Interviewer: What is the target, and where is the binder meant to sit?

Designer: The target is a Bacillus integrase, possibly just one domain of it. The binder, a nanobody, is modelled against a patch of helices and loops where aromatic and other hydrophobic side chains lie alongside charged ones.

Interviewer: The target sequence is: MTRISTKDFRNLPIEKWNVTTFREYLKHVHEERYKIPYVTRSHAIEGRMLKAFIAEYKPEATKQFIDACFADYKPTREYPGLNFAFMYSYMKSRLLPRILEEIRRKGAHLSRNTEHISVSTEEIIDYL

The starting nanobody is: QVQLQESGGGLVQPGGSLRLSCAASGFTVSGYWLSWVRQAPGEGREWVSTIEADTGRTYYADSVEGRFTIARDNVKNTLYLLMDSLKSDDTAVYYCARIGINTIGIEFDYWGQGTQVTVSS

Backbone model:
């Protein structure tokens, strides 16, 4: 039986994504979108920023934020790529609030639906 | 012009404490991220800690977490490093550095001249 690697973002459930998973995801999306390698000058600082971000906002919001940043950024010849430090420092305040509101809205909707489904089919059958 | 000036280094015995200061001029610390970086004899520079001066959020290297505290005073335009439980491995020149962030990453765009910390019996 093979355990899913924390590097395997394709198969690892989003709720289990950690710093390692997000680093591999960042590298993959960056190279796929911009056709150049992901580069950062301080892996230690960026890793700590990412760890803290995941702890605060959880993996789903973190992924949606990263995806939104890649979609929003327009590369230039001088600055052809992107990194998480830039996303956090210059893109968070503009992009993250909408993402958090959407996640909150979906969570409230799902909770309301769960409350309306309170009686199992097996319970109904037993009464019959 | 941007300047960073460290002070507060010295000789201390193992288990002792020190407070380093970094006076900033030519910019307002609250608009930036600031770091402490150290360099032991014959070694490369090692990142120690970073603070987002506007929010007060802090980050630490594993080697110092729980023993060192980074802080800033936006009114005095000064960065601090409070060092407790010092070990011989902490002997180094300690630099204050300002962080610039761009799409190629985190850069240290201005450095102080450093202050020597020596931990020995």
């Amino acid at each position: 039986m093979t355990r899913i690697s924390t590097k395997d973002f394709r198969n690892l459930p989003i709720e289990k994504w950690n710093v390692t998973t997000f680093r591999e995801y960042l590298k993959h999306v960056h190279e796929e979108r911009y056709k150049i390698p992901y580069v950062t000058r301080s892996h230690a600082i960026e890793g700590r920023m990412l760890k803290a971000f995941i702890a605060e906002y959880k993996p789903e919001a973190t992924k949606q934020f990263i995806d939104a940043c890649f979609a929003d950024y327009k590369p230039t010849r001088e600055y052809p790529g992107l990194n998480f430090a830039f996303m956090y420092s210059y893109m968070k305040s503009r992009l993250l609030p909408r993402i958090l509101e959407e996640i909150r809205r979906k969570g409230a909707h799902l909770s309301r639906n769960t409350e309306h489904i309170s009686v199992s089919t097996e319970e109904i059958i037993d009464y019959l | 012009q941007v300047q960073l000036q460290e002070s507060g280094g010295g000789l201390v015995q193992p288990g002792g404490s020190l407070r380093l200061s970094c006076a900033a001029s030519g910019f307002t610390v609250s608009g930036y991220w600031l770091s402490w970086v150290r360099q032991a004899p014959g070694e490369g520079r090692e990142w120690v800690s970073t603070i987002e001066a506007d929010t007060g959020r802090t980050y630490y290297a594993d080697s110092v977490e729980g023993r060192f505290t980074i802080a800033r005073d936006n009114v005095k335009n000064t960065l601090y490093l409070l060092m407790d439980s010092l070990k011989s491995d902490d002997t180094a020149v300690y630099y204050c550095a300002r962080i610039g962030i761009n799409t190629i990453g985190i850069e240290f765009d201005y450095w102080g001249q450093g202050t020597q910390v020596t931990v020995s019996s």

How do they meet?

Designer: All structures and outcomes here come from computational prediction, with nothing measured. Numbering runs sequentially along each chain, without an antibody scheme. The binder's CDR3 loop lies against target residues including R41, I45, N83 and F86. Its CDR1 and CDR2 meet the target's M49 and Y88, while its framework touches the target's A44, I45 and R48. This design is the first baseline, and any mutant that improves on the baseline replaces it.

Interviewer: Where does the G105S+I106E mutant land relative to the baseline?

Designer: Far below it in the prediction. In CDR3, G105 only grazes the target, while I106 rests against the target's S42, I45 and A85. The mutant has no reliable placement. A charge on that largely nonpolar patch is a plausible cause, though the pair doesn't separate this from the loss of glycine.

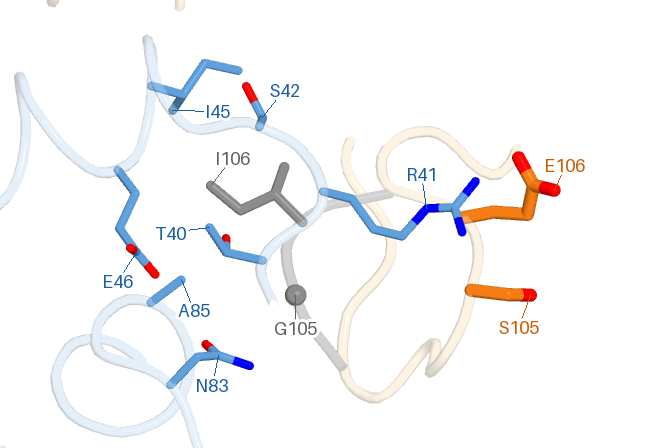
G105S+I106E is overlaid on the earlier pose, with old side chains gray, new ones orange and target residues, including S42, I45 and A85, blue. In every panel, a dashed line is a polar contact in that particular model; the text counts only contacts that most of the models share.

Interviewer: Would R57N disrupt binding?

Designer: Yes, predicted binding is badly disrupted. R57 in CDR2 forms a salt bridge with the target's E56 and a hydrogen bond to its Y88. Asparagine is shorter and neutral, and the docking becomes uncertain. Losing the bridge probably outweighs any relief of repulsion from the target's nearby K92.

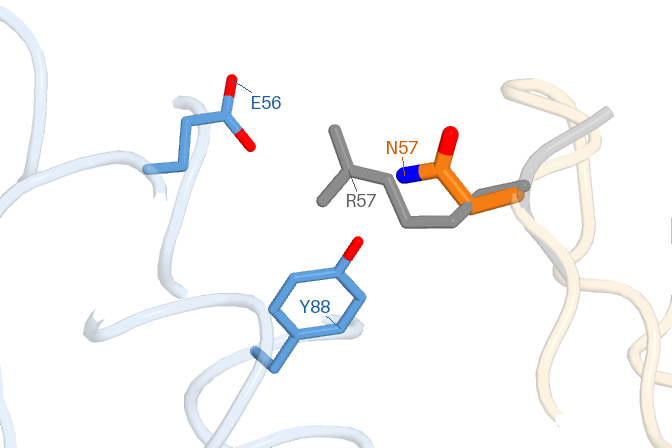
R57N is overlaid on the earlier pose beside target residues E56 and Y88.

Interviewer: Does T103W weaken binding?

Designer: Yes, it is predicted to, severely. T103 in CDR3 nestles against the target's Y73, L82 and F86, and its backbone hydrogen-bonds to the target's N83. No convincing complex emerges with tryptophan, which suggests that its double ring is too bulky here.

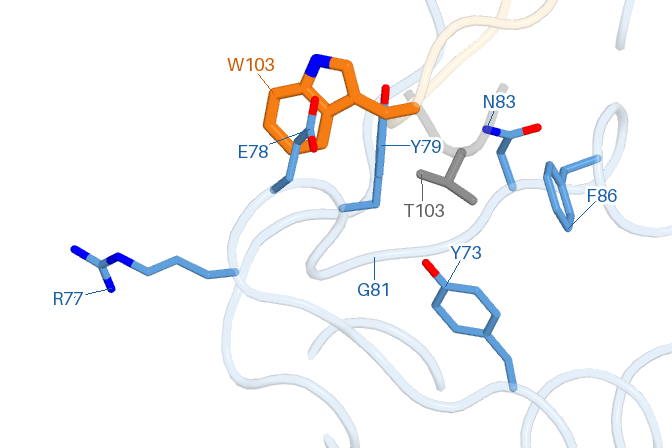
T103W is overlaid on the earlier pose near target residues Y73, Y79 and F86.

Interviewer: Does N102T make a better or a worse binder?

Designer: A better one, by prediction, so it joins the baseline. Either residue at this CDR3 position makes a backbone hydrogen bond to the target's N83, and the neighbouring binder residue T103 actually loses contact with the target's L82. The contacts don't explain the gain, though threonine's branched side chain may steady the loop.

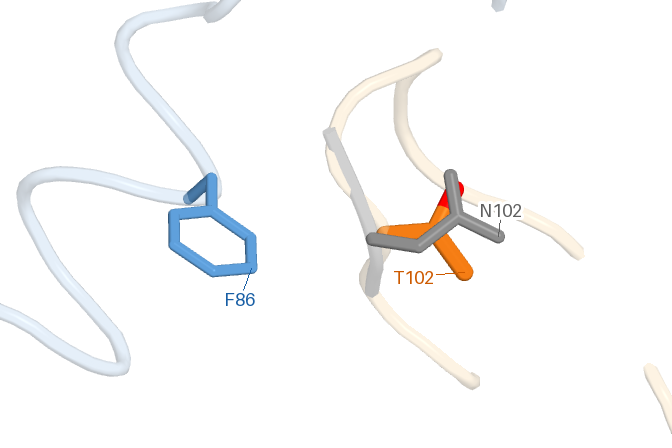
N102T is shown beside target residue F86.

Interviewer: Where does T102L fall against that baseline?

Designer: It is predicted to fall far below. The binder's T102 holds the target's N83 through its backbone, a bond leucine could also make in principle, yet the mutant cannot be placed with confidence. Since asparagine and threonine both fare better, the position may prefer a compact polar residue.

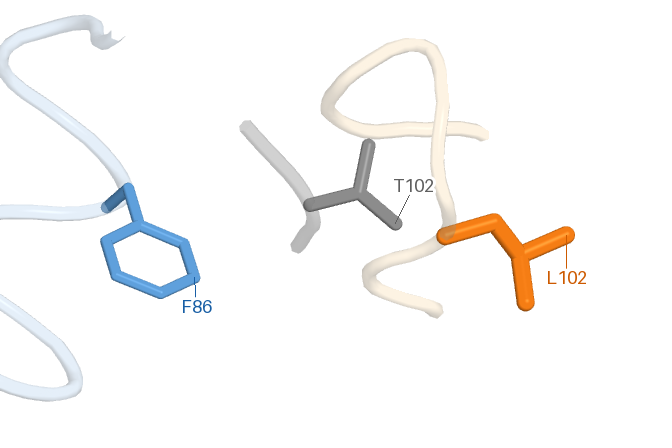
T102L is overlaid on the earlier pose next to target residue F86.

Interviewer: Would G105H+E107D disrupt binding?

Designer: Yes, modelled binding suffers greatly. In CDR3, H105 only brushes the target's N83, and D107 keeps E107's salt bridge to the target's R41 but loses the packing against it. The binder's I101 also loses its contact with the target's S89 and its backbone hydrogen bond to the target's Y90, while binder residues T102 and T103 gain contacts with the target's Y73, Y79 and G81. The loop seems to shift unfavorably, but neither mutation can be singled out.

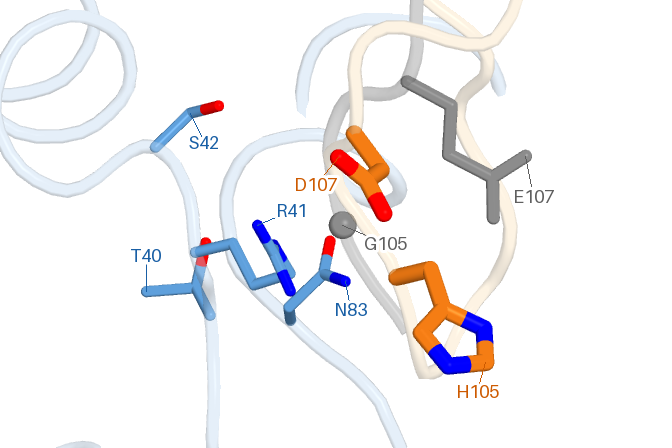
G105H+E107D is shown with target residues T40, R41, S42 and N83.

Interviewer: Does T103K weaken binding?

Designer: Yes, the computed loss is large. The binder's T103 fits against the rings of the target's Y73 and F86, whereas the lysine mutant finds no dependable fit. A long, charged side chain is probably hard to accommodate there.

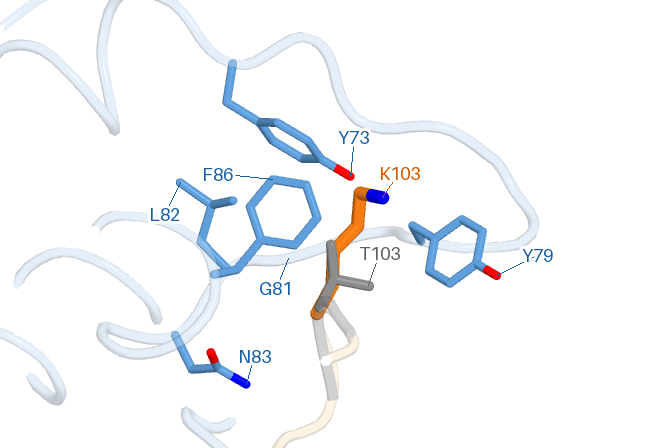
T103K is shown among target residues Y73, Y79, N83 and F86.

Interviewer: Is the T103S mutant a better or a worse binder?

Designer: Neither, as predicted binding stays comparable, and the baseline keeps threonine. Serine retains threonine's contacts, touches the target's L82, and adds hydrogen bonds to the target's Y73 and the backbone of its G81 and L82. Extra hydrogen bonds may bring little when they merely replace bonds to water.

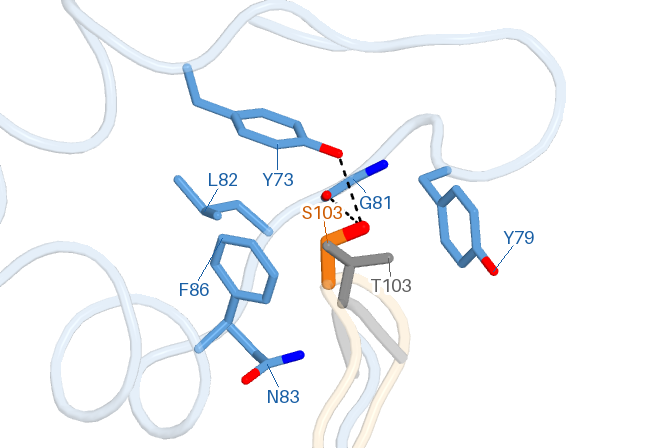
T103S is shown with target residues Y73, G81, L82 and F86.

Interviewer: Where does W33D land?

Designer: Far below the baseline, according to the prediction. W33 in CDR1 lies against the target's M49 and Y88, both good partners for a broad aromatic ring. Aspartate leaves the binding mode unresolved, probably because a small, charged group cannot cover that hydrophobic surface.

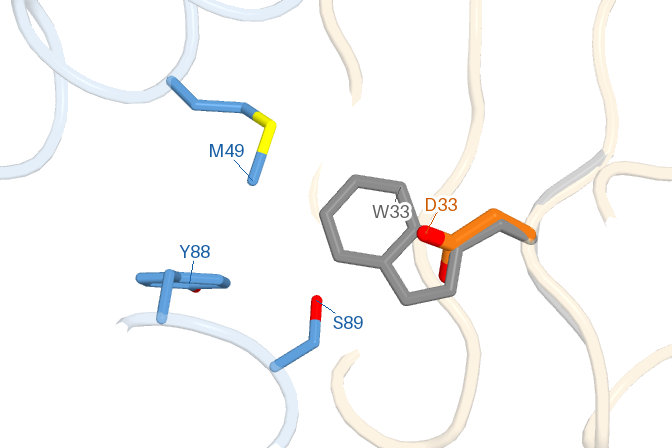
W33D is overlaid on the earlier pose by target residues M49, Y88 and S89.

Interviewer: Would I106D disrupt binding?

Designer: Yes, severe disruption is expected. The binder's I106 sits against the target's S42, I45 and A85, and with aspartate no trustworthy arrangement appears. This time the acid comes alone, which supports the inference that the patch needs a nonpolar partner.

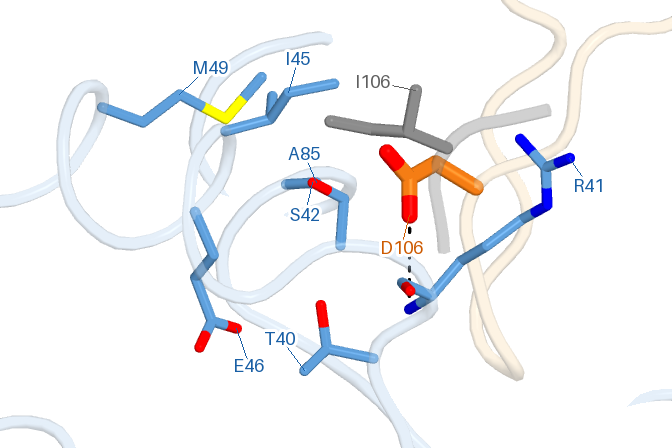
I106D is shown with target residues S42, I45, E46 and A85.

Interviewer: Does I104G weaken binding?

Designer: No, it strengthens predicted binding and is carried forward with N102T. I104 in CDR3 only skims the target around V39, T40, R41 and N83. Glycine makes a backbone hydrogen bond to the target's R41, although the binder's I101 loses its own to the target's Y90. Glycine's flexibility may let the loop settle closer while shedding a little-used hydrophobic side chain.

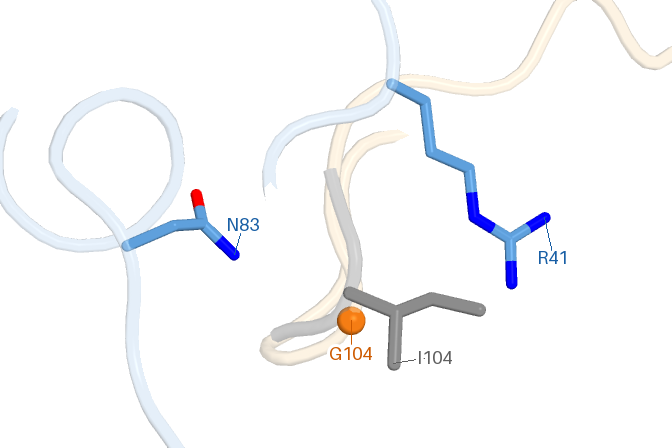
I104G is shown with target residues R41 and N83.

Interviewer: Does E107K give a better or a worse binder?

Designer: A much worse one, as modelled. The binder's E107 leans on the target's R41 and forms a salt bridge with it. Lysine reverses the charge, and the resulting repulsion is a likely reason the mutant has no clear docking position.

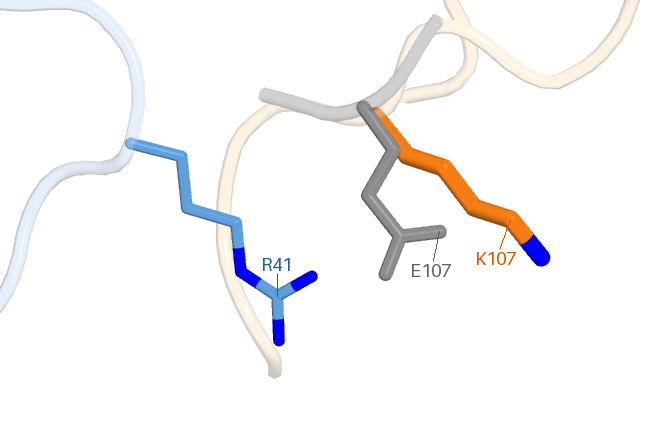
E107K is overlaid on the earlier pose beside target residue R41.

Interviewer: Where does I106H stand relative to the baseline?

Designer: The prediction puts it far below. The binder's isoleucine covers the target's S42, I45 and A85, while histidine yields no credible complex. Histidine is mostly neutral, so charge is probably not the only problem at this position. Shape and polarity seem to matter too.

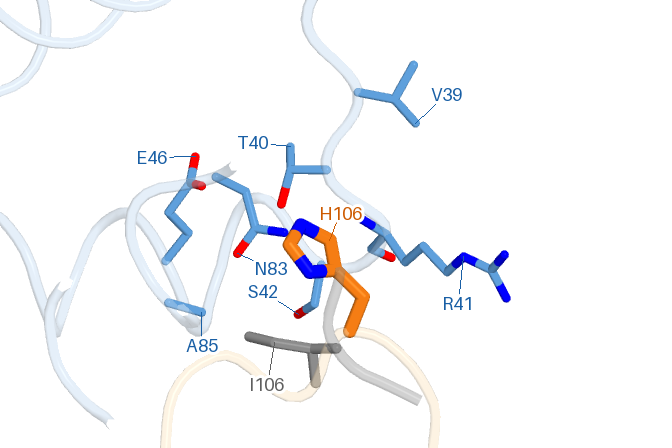
I106H is overlaid on the earlier pose near target residues R41, S42 and A85.

Interviewer: Would Y59V disrupt binding?

Designer: Yes, computed binding drops sharply. Y59 in CDR2 spans the target's R48 and M49. Valine touches the target's A44 and R48 but misses its M49. Elsewhere, the binder's I101 and E107 lose packing against the target's S89 and R41, respectively. The ring's reach may help seat the whole nanobody.

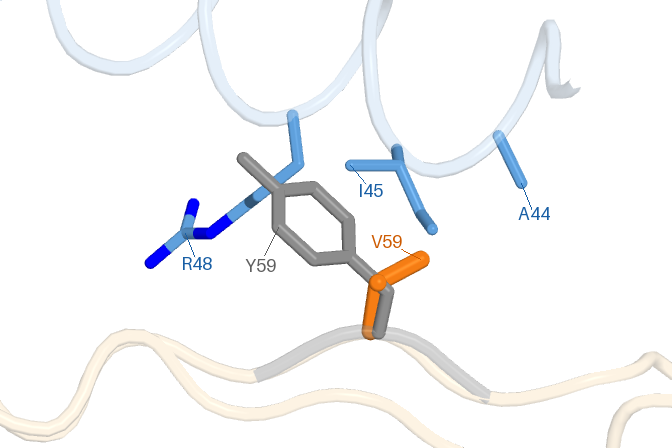
Y59V is shown with the old binder overlaid on the new pose, near target residues A44, I45 and R48.

Interviewer: Does T103P weaken binding?

Designer: No, it is predicted to strengthen it, and proline enters the baseline. It keeps the contacts with the target's Y73 and F86 and the backbone hydrogen bond to its N83. Both P103 and T102 of the binder now also rest against the target's Y79. Proline's compact ring suits aromatic neighbours and may hold the loop in a favorable shape.

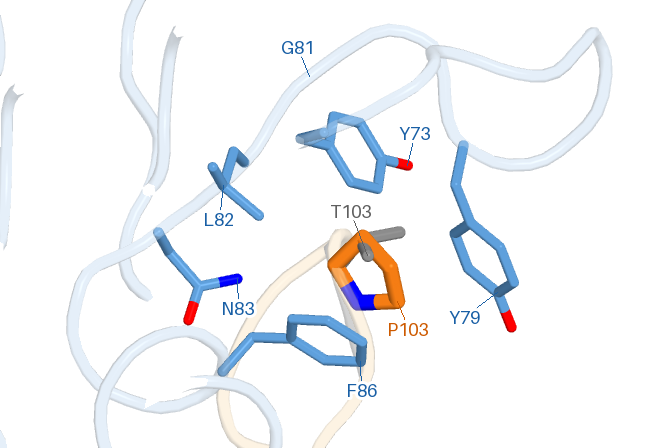
T103P is shown among target residues Y73, Y79, N83 and F86.

Interviewer: Is Y59L+P103D better or worse as a binder?

Designer: Far worse, in the prediction. The pair removes the tyrosine lying across the target's R48 and M49 and puts a charge where proline meets the target's Y73, Y79 and F86. The mutant cannot be positioned reliably. Either mutation could be costly, and their shares are unknown.

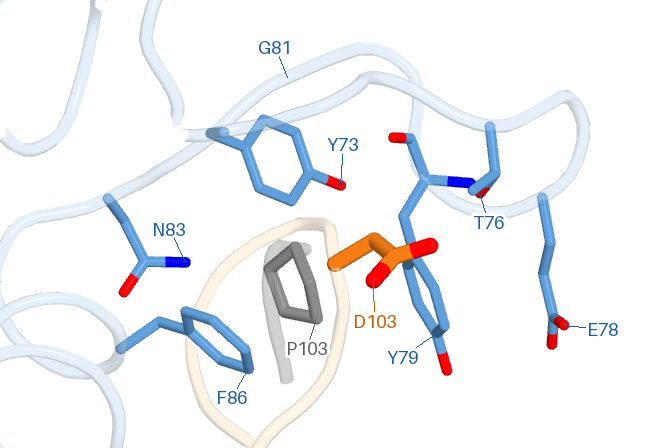
P103D is overlaid on the earlier pose near target residues Y73, Y79 and F86.

Interviewer: Where does T58K+G100R land?

Designer: Above the baseline, as computed, so both mutations are kept. Position 58 in CDR2 has no consistent contact with the target before or after. In CDR3, G100 has none either, and R100 only grazes the target's Y79. These contacts don't account for the gain, and neither mutation can take the credit alone.

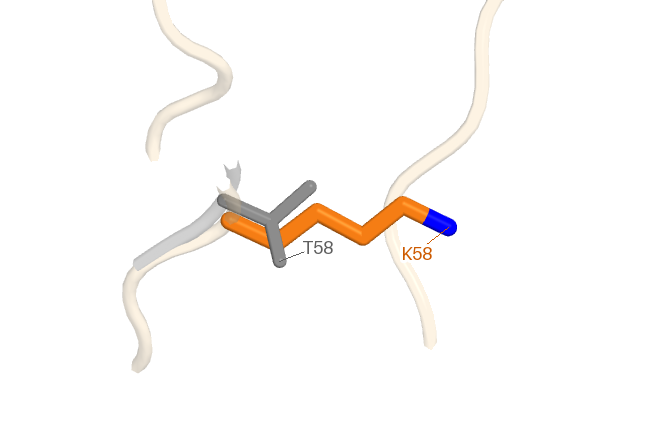
T58K is shown with no target residue close enough to be drawn.

Interviewer: Would Y59D disrupt binding?

Designer: Yes, predicted binding is much poorer. Aspartate still touches the target's R48 but loses its M49, and the binder's E52 loses both its hydrogen bond and its packing with the target's Y88. New hydrogen bonds from the binder's R57 and R100 to the target's Y88 and Y79, respectively, apparently don't compensate. As with valine, the missing ring seems to be the problem.

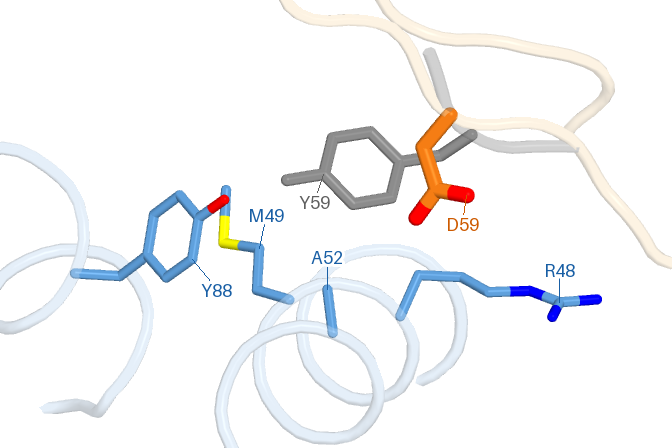
Y59D is shown with target residues R48, M49, A52 and Y88.

Interviewer: Which design ranks best overall?

Designer: The one carrying T58K+G100R+N102T+T103P+I104G. It is predicted to be far better than the start, and its interface is modelled with confidence.

Its sequence is: QVQLQESGGGLVQPGGSLRLSCAASGFTVSGYWLSWVRQAPGEGREWVSTIEADTGRKYYADSVEGRFTIARDNVKNTLYLLMDSLKSDDTAVYYCARIRITPGGIEFDYWGQGTQVTVSS

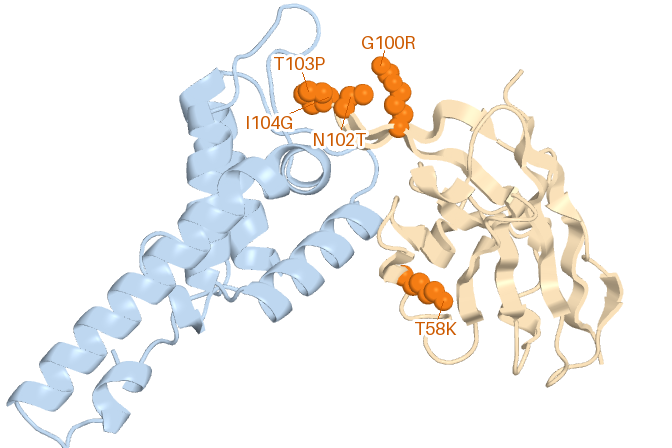
The whole final complex is shown with the target pale blue, the binder pale orange and the side chains that differ from the start as orange spheres.

Interviewer: What does this target want from a binder?

Designer: The predictions favor aromatic rings at binder positions 33 and 59, covering the target's M49, and isoleucine at 106 against its I45 and A85. The binder's W47, I101 and F108 extend that hydrophobic contact, though no mutant tests them.

Around this core, they favor complementary charges: binder R57 with target E56, and glutamate over lysine at binder position 107 near target R41, although that pairing is not among the final design's main contacts. The binder's Y60 and D62 hold the target's R48, and binder E52 bonds to target Y88, all likewise untested.

In CDR3, they favor threonine at 102, proline at 103 and glycine at 104, a compact stretch that presents its backbone to the target's N83 and fits against its Y73, Y79 and F86. The binder's K58 and R100 are supported only as a pair. The predictions argue against leucine at 102, bulky or charged residues at 103, polar replacements at 106, a positive charge at 107, and giving up the arginine at 57 or the rings at 33 and 59.